The target is an ACT domain-containing protein from Clostridium tunisiense, and the sequence used here may be just one domain of it.

Target sequence: MQVNARLSEGIVSFVRIVNYLRRKEIEIKSINMRSSEGSIIYINMDFSDVHSQKYIINNISKLEDVESIEVV

Starting nanobody (VHH): QVQLVESGGGLVQAGGSLRLSCAASGIIDVIKYMGWYRQAPGKERELVAGISSGGTKIYYADSVKGRFTISRDNAKNTVYLQMNSLKPEDTAVYYCAANYGKRAVFAYWGQGTQVTVSS

Predicted starting complex, target first:
Amino acid sequence: MQVNARLSEGIVSFVRIVNYLRRKEIEIKSINMRSSEGSIIYINMDFSDVHSQKYIINNISKLEDVESIEVV
Amino acid sequence: QVQLVESGGGLVQAGGSLRLSCAASGIIDVIKYMGWYRQAPGKERELVAGISSGGTKIYYADSVKGRFTISRDNAKNTVYLQMNSLKPEDTAVYYCAANYGKRAVFAYWGQGTQVTVSS
Repeated sequence: MQVNARLSEGIVSFVRIVNYLRRKEIEIKSINMRSSEGSIIYINMDFSDVHSQKYIINNISKLEDVESIEVV
Repeated sequence: QVQLVESGGGLVQAGGSLRLSCAASGIIDVIKYMGWYRQAPGKERELVAGISSGGTKIYYADSVKGRFTISRDNAKNTVYLQMNSLKPEDTAVYYCAANYGKRAVFAYWGQGTQVTVSS
């Protein structure tokens, strides 16, 4: 499952989402981050099929600095 | 993934009303925010109205406050835009949008429905 997310707090958002997913024991197969203007970052993540798409989306959406989520 | 299908657009005289509908399908039970944008010819797309999944956070652009009402029917996975007291400047293509996040920053878009208001 591949997800694109827009986050609002730059590198702090990147560290926060990775730490959050680690605490939830959600395996990330790959992760790519791209900086944009201001503190906006775009993250592409690839997940194993162990968890449902709804579970992954719901967990990512709990983070305050996640502005949008797209399943690819 | 989310598919969004708009309906209810058309031609209406100034002062008239239209109700737009946006039906969502796909992975929809975790959508956190939906909204309506519009784009008139030669203009940038603007956010017209937005509503959270719980219905507790509602946004309207100043140009439509008091005339437009956004509502959501979670049982039908449908968002509505009731447009009253229509003006020629409301003429635009209206787009439904959705986000799995809680902000008015949208990843999923419909194809649009034309609204034309004649004077």

The site combines a helix face, from Q53 to K62, with a loop and strand running from E64 to V72, plus R6 on another strand. Numbering is sequential along each chain and follows no antibody scheme.

All structures were computed, and every binding outcome was judged from those models rather than measured. Each variant was compared with the parent, the best design up to that point. The starting nanobody had no reliably predicted position on the target.

## Variant 1: K102P and R103K

Both changes fell in the binder's CDR3 loop, where the old residues had no assignable contacts. In the prediction, the pair seemed to hurt binding. The variant also lacked a reliable pose, so contacts offered no explanation.

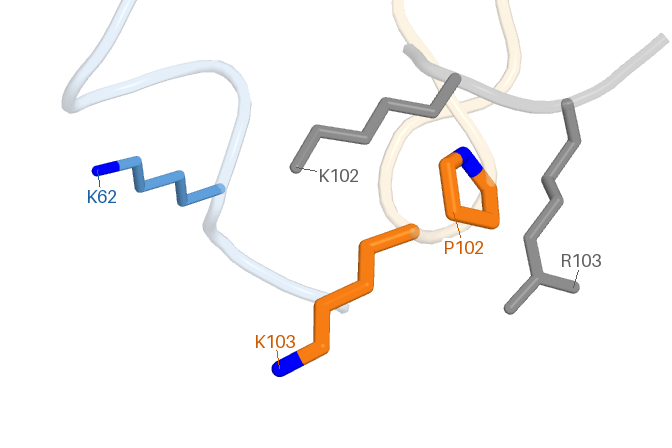
K102P and R103K near target K62, with old side chains in gray, new ones in orange and target residues in blue. Only one of the repeated predictions is pictured each time, with dashes for its possible hydrogen bonds; some don't hold up in repeat predictions, and the text doesn't count them.

## Variant 2: K102L

Here the same lysine alone became a hydrophobic leucine. Swapped into the parent, it was predicted to impair binding. The placement remained uncertain and the cause unclear.

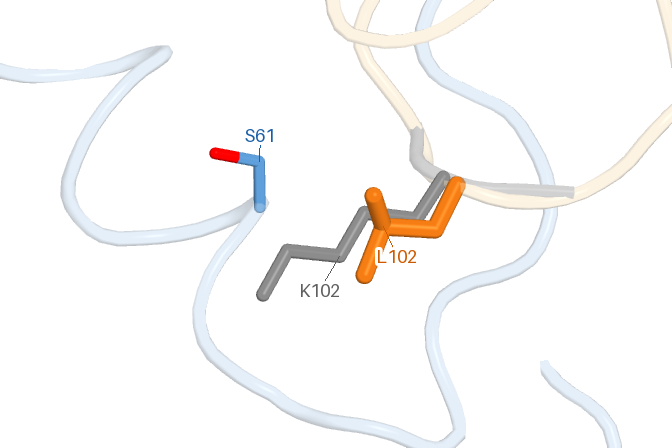
K102L beside target S61.

## Variant 3: G101T and R103K

A CDR3 glycine gained a side chain and R103 again became lysine; neither had known contacts. The model suggested higher affinity than before, and this variant became the parent.

A defined pose emerged. Binder T101 rested against target S61, V66, E67 and I69 and hydrogen-bonded to the E67 backbone. Binder K103 touched E67 and reached E64 through a salt bridge and a hydrogen bond to its backbone. Threonine may have stiffened the loop while filling space beside the strand, but neither change was tested alone.

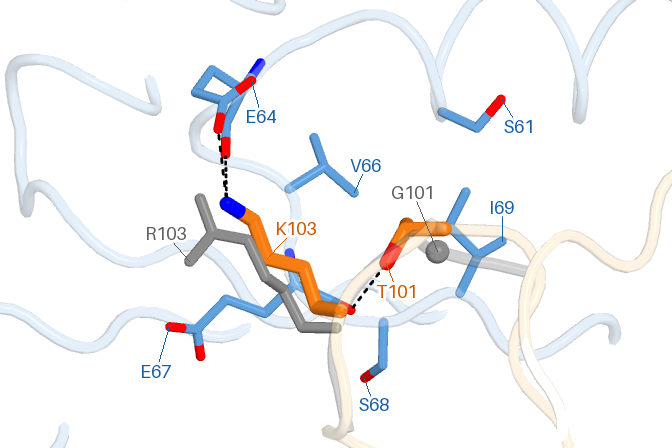
G101T and R103K with target S61, E64, V66, E67 and I69.

## Variant 4: Y100F, T101S and V105L

In the parent's CDR3, Y100 lay against target I57 and I69, T101 held the contacts just described, and V105 touched E67. These changes seemed to hurt predicted binding badly, and the pose became unreliable. Although each looked conservative, together they removed a hydroxyl, removed a methyl and reshaped a branched side chain, perhaps spoiling a close fit.

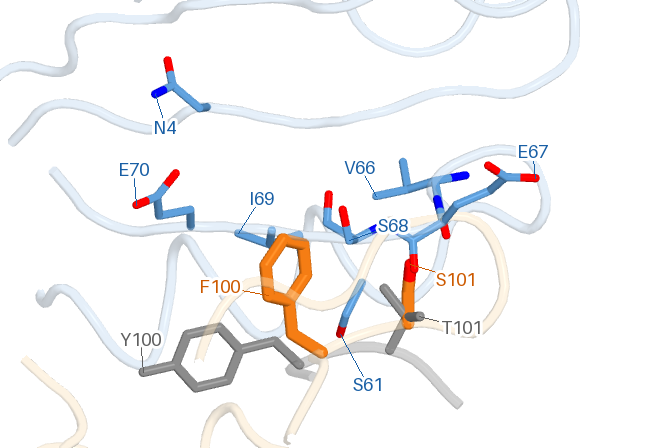
Y100F and T101S, overlaid on the parent's pose, near target S61, V66, E67 and I69.

## Variant 5: K32E, N99G and Y108I

Binder K32, in CDR1, hydrogen-bonded to target N58. In CDR3, N99 bonded to the E67 backbone and touched S68, while Y108 lay against E70 and bonded to the V71 backbone. The changes were predicted to impair binding severely. No dependable pose remained, possibly because hydrogen bonds to both helix and strand were disturbed.

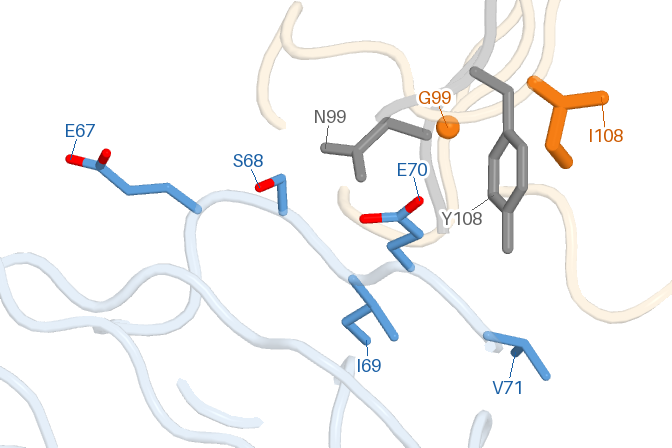
N99G and Y108I along target E67 to V71.

## Variant 6: A107P

Binder A107, in CDR3, touched target E70. The model suggested that proline raised affinity, and it was carried forward. P107 met S68 as well as E70. Its ring probably added contact surface and restrained the backbone in a shape suited to the strand. As the only change, it could take the credit.

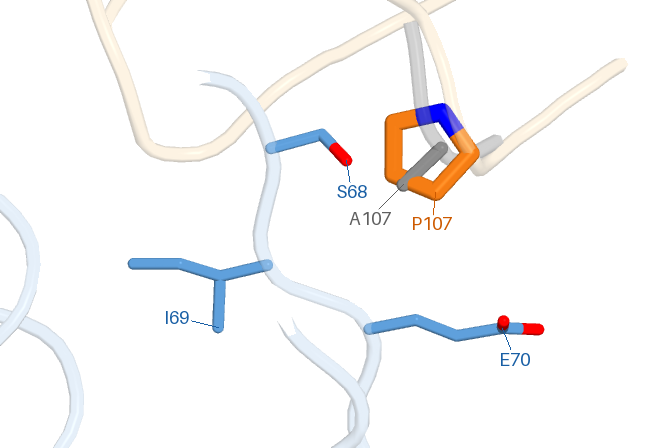
A107P beside target S68, I69 and E70.

## Variant 7: I27A and Y108R

Binder I27, in CDR1, touched target Q53, and Y108 engaged E70 and V71. The pair seemed to hurt computed binding.

A27 only grazed Q53. R108 formed a salt bridge with E70, but the hydrogen bond to V71 disappeared. Elsewhere, binder K32 and T101 lost contact with target S61, and K103 lost its salt bridge to E64. The new charge pair apparently could not offset these losses.

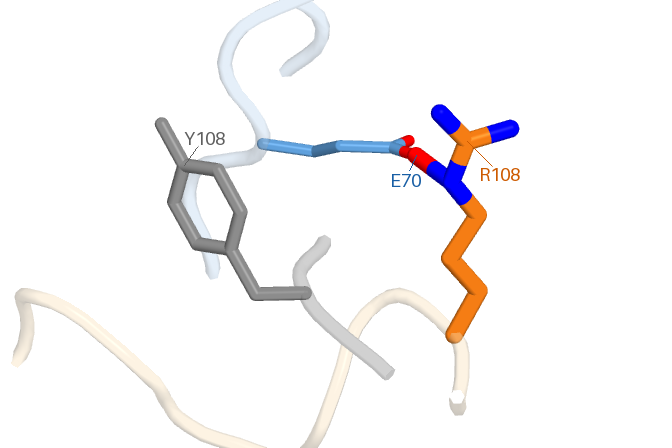
Y108R and target E70, with the parent overlaid on the variant's pose.

## Variant 8: D29E, Y100I and Y108K

Binder D29, in CDR1, formed a salt bridge with target K54, while the tyrosines covered I57 and I69, and E70 and V71, respectively. In the parent, these changes were predicted to weaken binding greatly, leaving no trustworthy pose. Glutamate kept the negative charge, so the loss of both aromatic rings was a plausible cause, though the longer acid might also have fitted poorly.

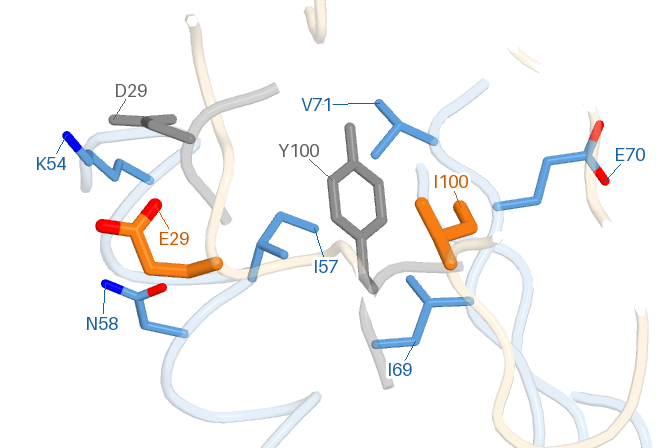
Y100I and D29E near target K54, I57 and I69.

## Variant 9: V30D and P107E

Binder V30, in CDR1, sat against target K54 and I57, and P107 against S68 and E70. The model suggested far lower affinity and could not place the variant reliably. Aspartate would have brought charge against hydrophobic I57, and glutamate might have been repelled by E70.

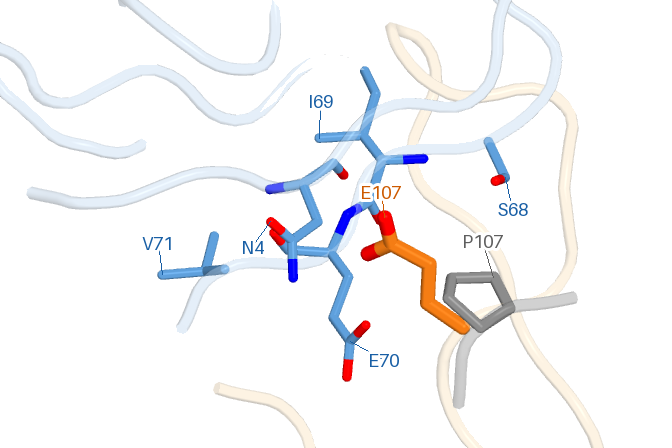
P107E, overlaid on the parent's pose, near target S68, I69 and E70.

## Variant 10: I27Q, D29F and Y108H

The old binder residues touched target Q53, paired with K54, and engaged E70 and V71, respectively. The combination seemed to hurt predicted binding heavily, and the pose was uncertain. Phenylalanine could not form the salt bridge, and the other changes may have weakened packing at both ends of the site.

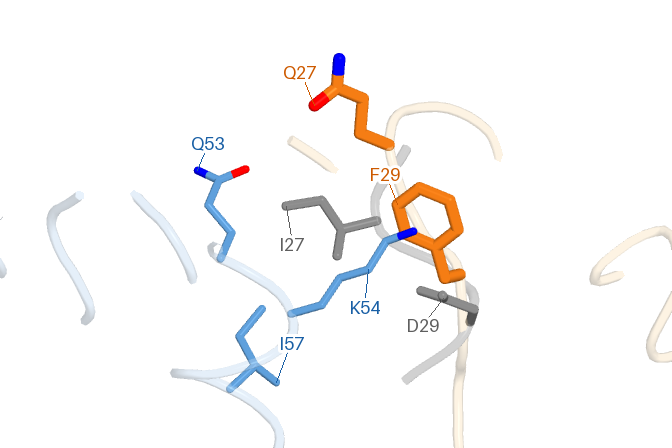
D29F and I27Q, overlaid on the parent's pose, near target Q53, K54 and I57.

## Variant 11: I27L, V30Y, N99L and Y100F

Binder I27 and V30 lay on the target helix, N99 bonded to the E67 backbone, and Y100 spanned I57 and I69. Introduced together, the changes were predicted to impair binding sharply. Without a reliable pose the reason was open, but leucine lacked asparagine's hydrogen-bonding amide, and tyrosine may have crowded position 30.

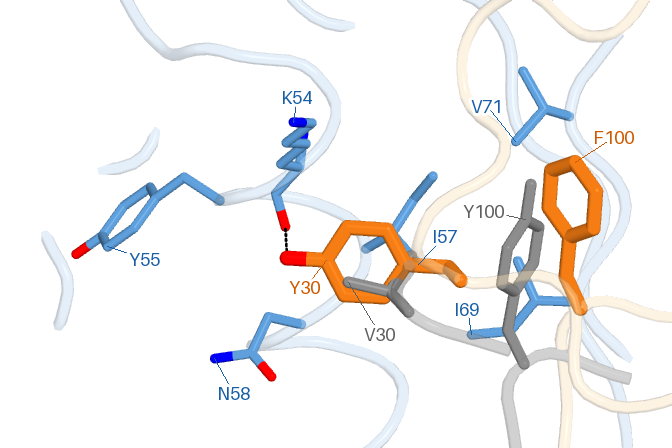
V30Y and Y100F near target K54, I57, N58 and I69.

## Variant 12: D29W, Y100P and K103E

Binder D29 and K103 formed salt bridges with target K54 and E64, and Y100 touched I57 and I69. The model suggested much lower affinity, with no settled pose. Likely costs included losing the aromatic ring at 100, removing K54's partner and placing an acid near E64 and E67.

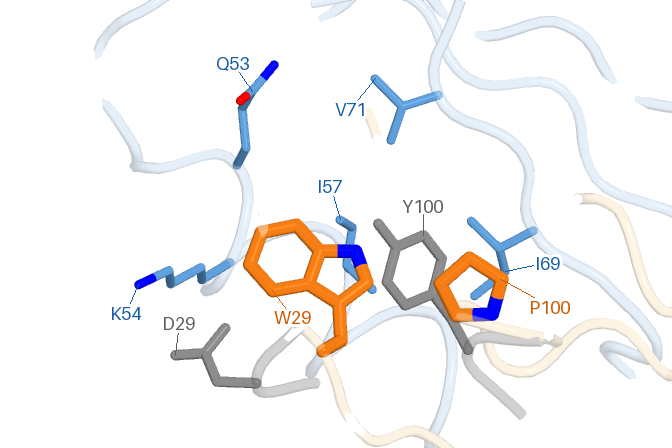
Y100P and D29W, overlaid on the parent's pose, near target K54, I57 and I69.

## Variant 13: V30L, I31L, T56S and K102S

Binder V30 touched target K54 and I57, whereas I31 in CDR1, T56 in CDR2 and K102 in CDR3 made no lasting contact. The set seemed to help predicted binding, and it became the parent.

L30 kept valine's partners and also reached N58, while the other new residues still made no steady contact. Leucine's longer reach was a plausible reason, although indirect effects of the other changes could not be excluded.

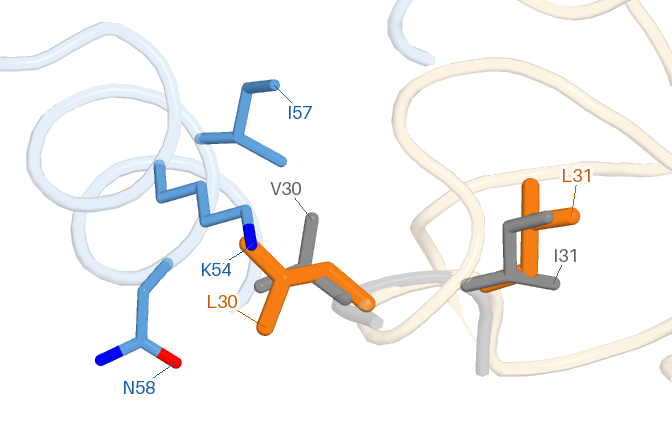
V30L and I31L near target K54, I57 and N58.

## Variant 14: K32A, N99G, Y100F and V105I

In this parent, K32 hydrogen-bonded to target S61, and N99 to the backbone at E67 and I69. Y100 lay on I57 and I69, and V105 touched R6, E67 and S68. The changes were predicted to impair binding drastically, and the placement became doubtful. Stripping polar groups from positions 32, 99 and 100 may have removed bonds that positioned the loops.

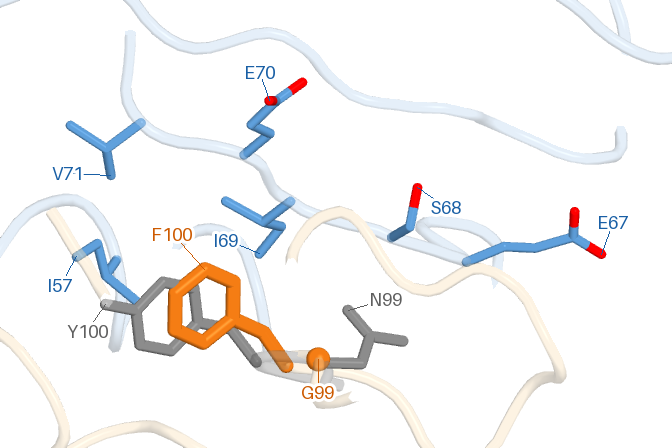
Y100F and N99G, overlaid on the parent's pose, near target I57, E67, S68 and I69.

## Variant 15: I28V, Y33L and M34S

None of these CDR1 residues touched the target consistently. The model suggested that the changes left affinity higher than before, and all were kept.

The new residues made no steady contact either. However, binder I27 now reached target I57, while N99 lost its bond to the I69 backbone. Smaller side chains may have let CDR1 settle differently, but the contacts did not clearly explain the gain.

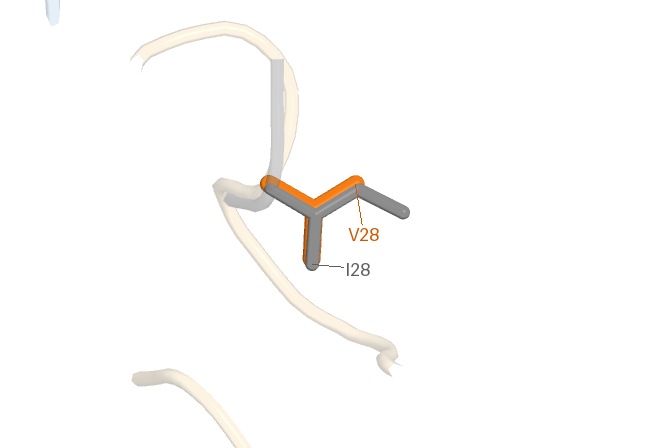
I28V, with no target residue close enough to be drawn.

## Variant 16: N99V, Y100T, K103R and Y108P

Binder N99 bonded to the target's E67 backbone, Y100 covered I57 and I69, K103 now touched only E67, and Y108 engaged E70 and V71. These changes seemed to hurt computed binding severely, and no reliable pose was found. Losing the amide and both rings probably undermined CDR3's hold on the strand.

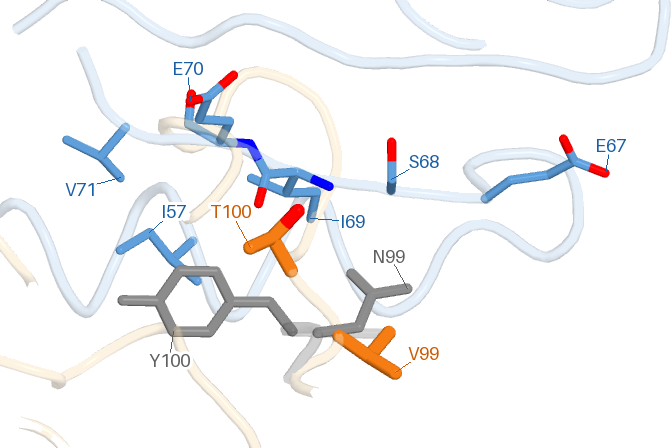
N99V and Y100T, overlaid on the parent's pose, near target I57 and E67 to V71.

## Variant 17: L30H, N99L and Y108S

Binder L30 rested on target K54, I57 and N58, while N99 and Y108 hydrogen-bonded to the strand's backbone. Swapped into the parent, the changes were predicted to weaken binding greatly. The pose was again uncertain, perhaps because contacts with helix and strand were disrupted together.

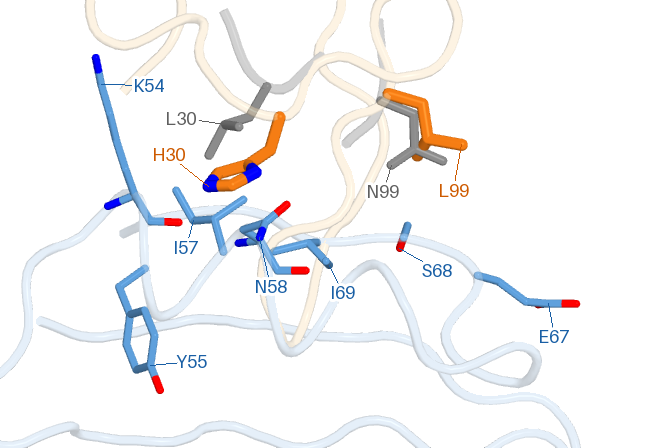
N99L and L30H, overlaid on the parent's pose, near target K54, I57, N58 and E67.

## Variant 18: L30Y and Y100P

Binder L30 and Y100 both touched target I57, with L30 also meeting K54 and N58, and Y100 meeting I69. The model suggested far lower affinity.

Y30 touched I57 and V71 but left K54 and N58, and P100 retained only I69. Binder T101 gained S68, but I27 lost Q53, K54 and I57. The large ring may have shifted toward space vacated at position 100, drawing CDR1 off the helix.

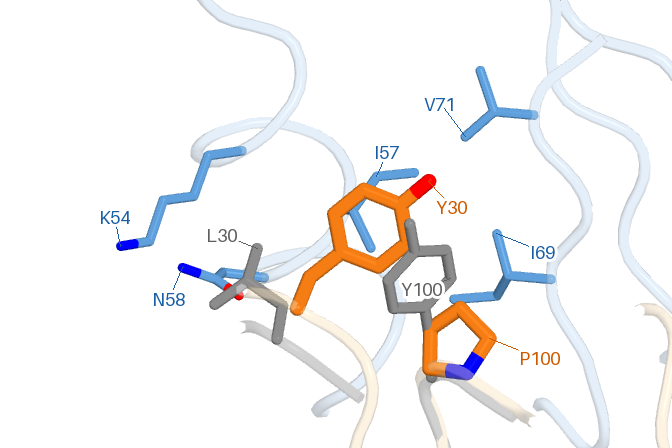
L30Y and Y100P near target K54, I57, N58, I69 and V71.

## The overall best design

Variant 15 was the best, carrying I28V, V30L, I31L, Y33L, M34S, T56S, G101T, K102S, R103K and A107P. It was predicted to bind far better than the start, although its modelled interface was only moderately confident.

Final sequence: QVQLVESGGGLVQAGGSLRLSCAASGIVDLLKLSGWYRQAPGKERELVAGISSGGSKIYYADSVKGRFTISRDNAKNTVYLQMNSLKPEDTAVYYCAANYTSKAVFPYWGQGTQVTVSS

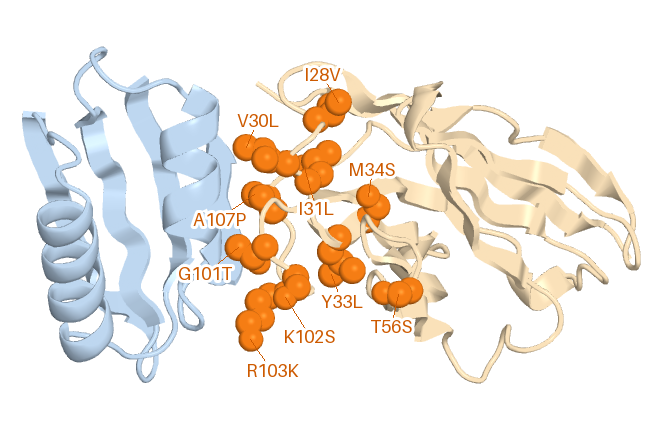
The final complex, with the target in pale blue, the binder in pale orange and side chains that differ from the start as orange spheres.

## What the predictions favored

On the target helix, the predictions favored aliphatic side chains at binder positions 27 and 30, with isoleucine and leucine covering Q53, K54, I57 and N58 between them. Polar support came from D29, paired with target K54, and K32, hydrogen-bonded to S61.

Along the strand, they favored binder N99 and T101 bonding to the target's E67 backbone, tyrosine at 100 spanning I57 and I69, proline at 107 over S68 to E70, and tyrosine at 108 engaging E70 and V71. Binder K103 and V105 lay against E67, with V105 also touching R6.

Every variant that replaced D29, N99, Y100 or Y108 fared worse, although always with other changes present. With the same caveat, the predictions argued against acidic or ring-bearing residues at 30, acids at 103 or 107 beside the target's glutamates, and trading the tyrosine at 108 for a salt bridge.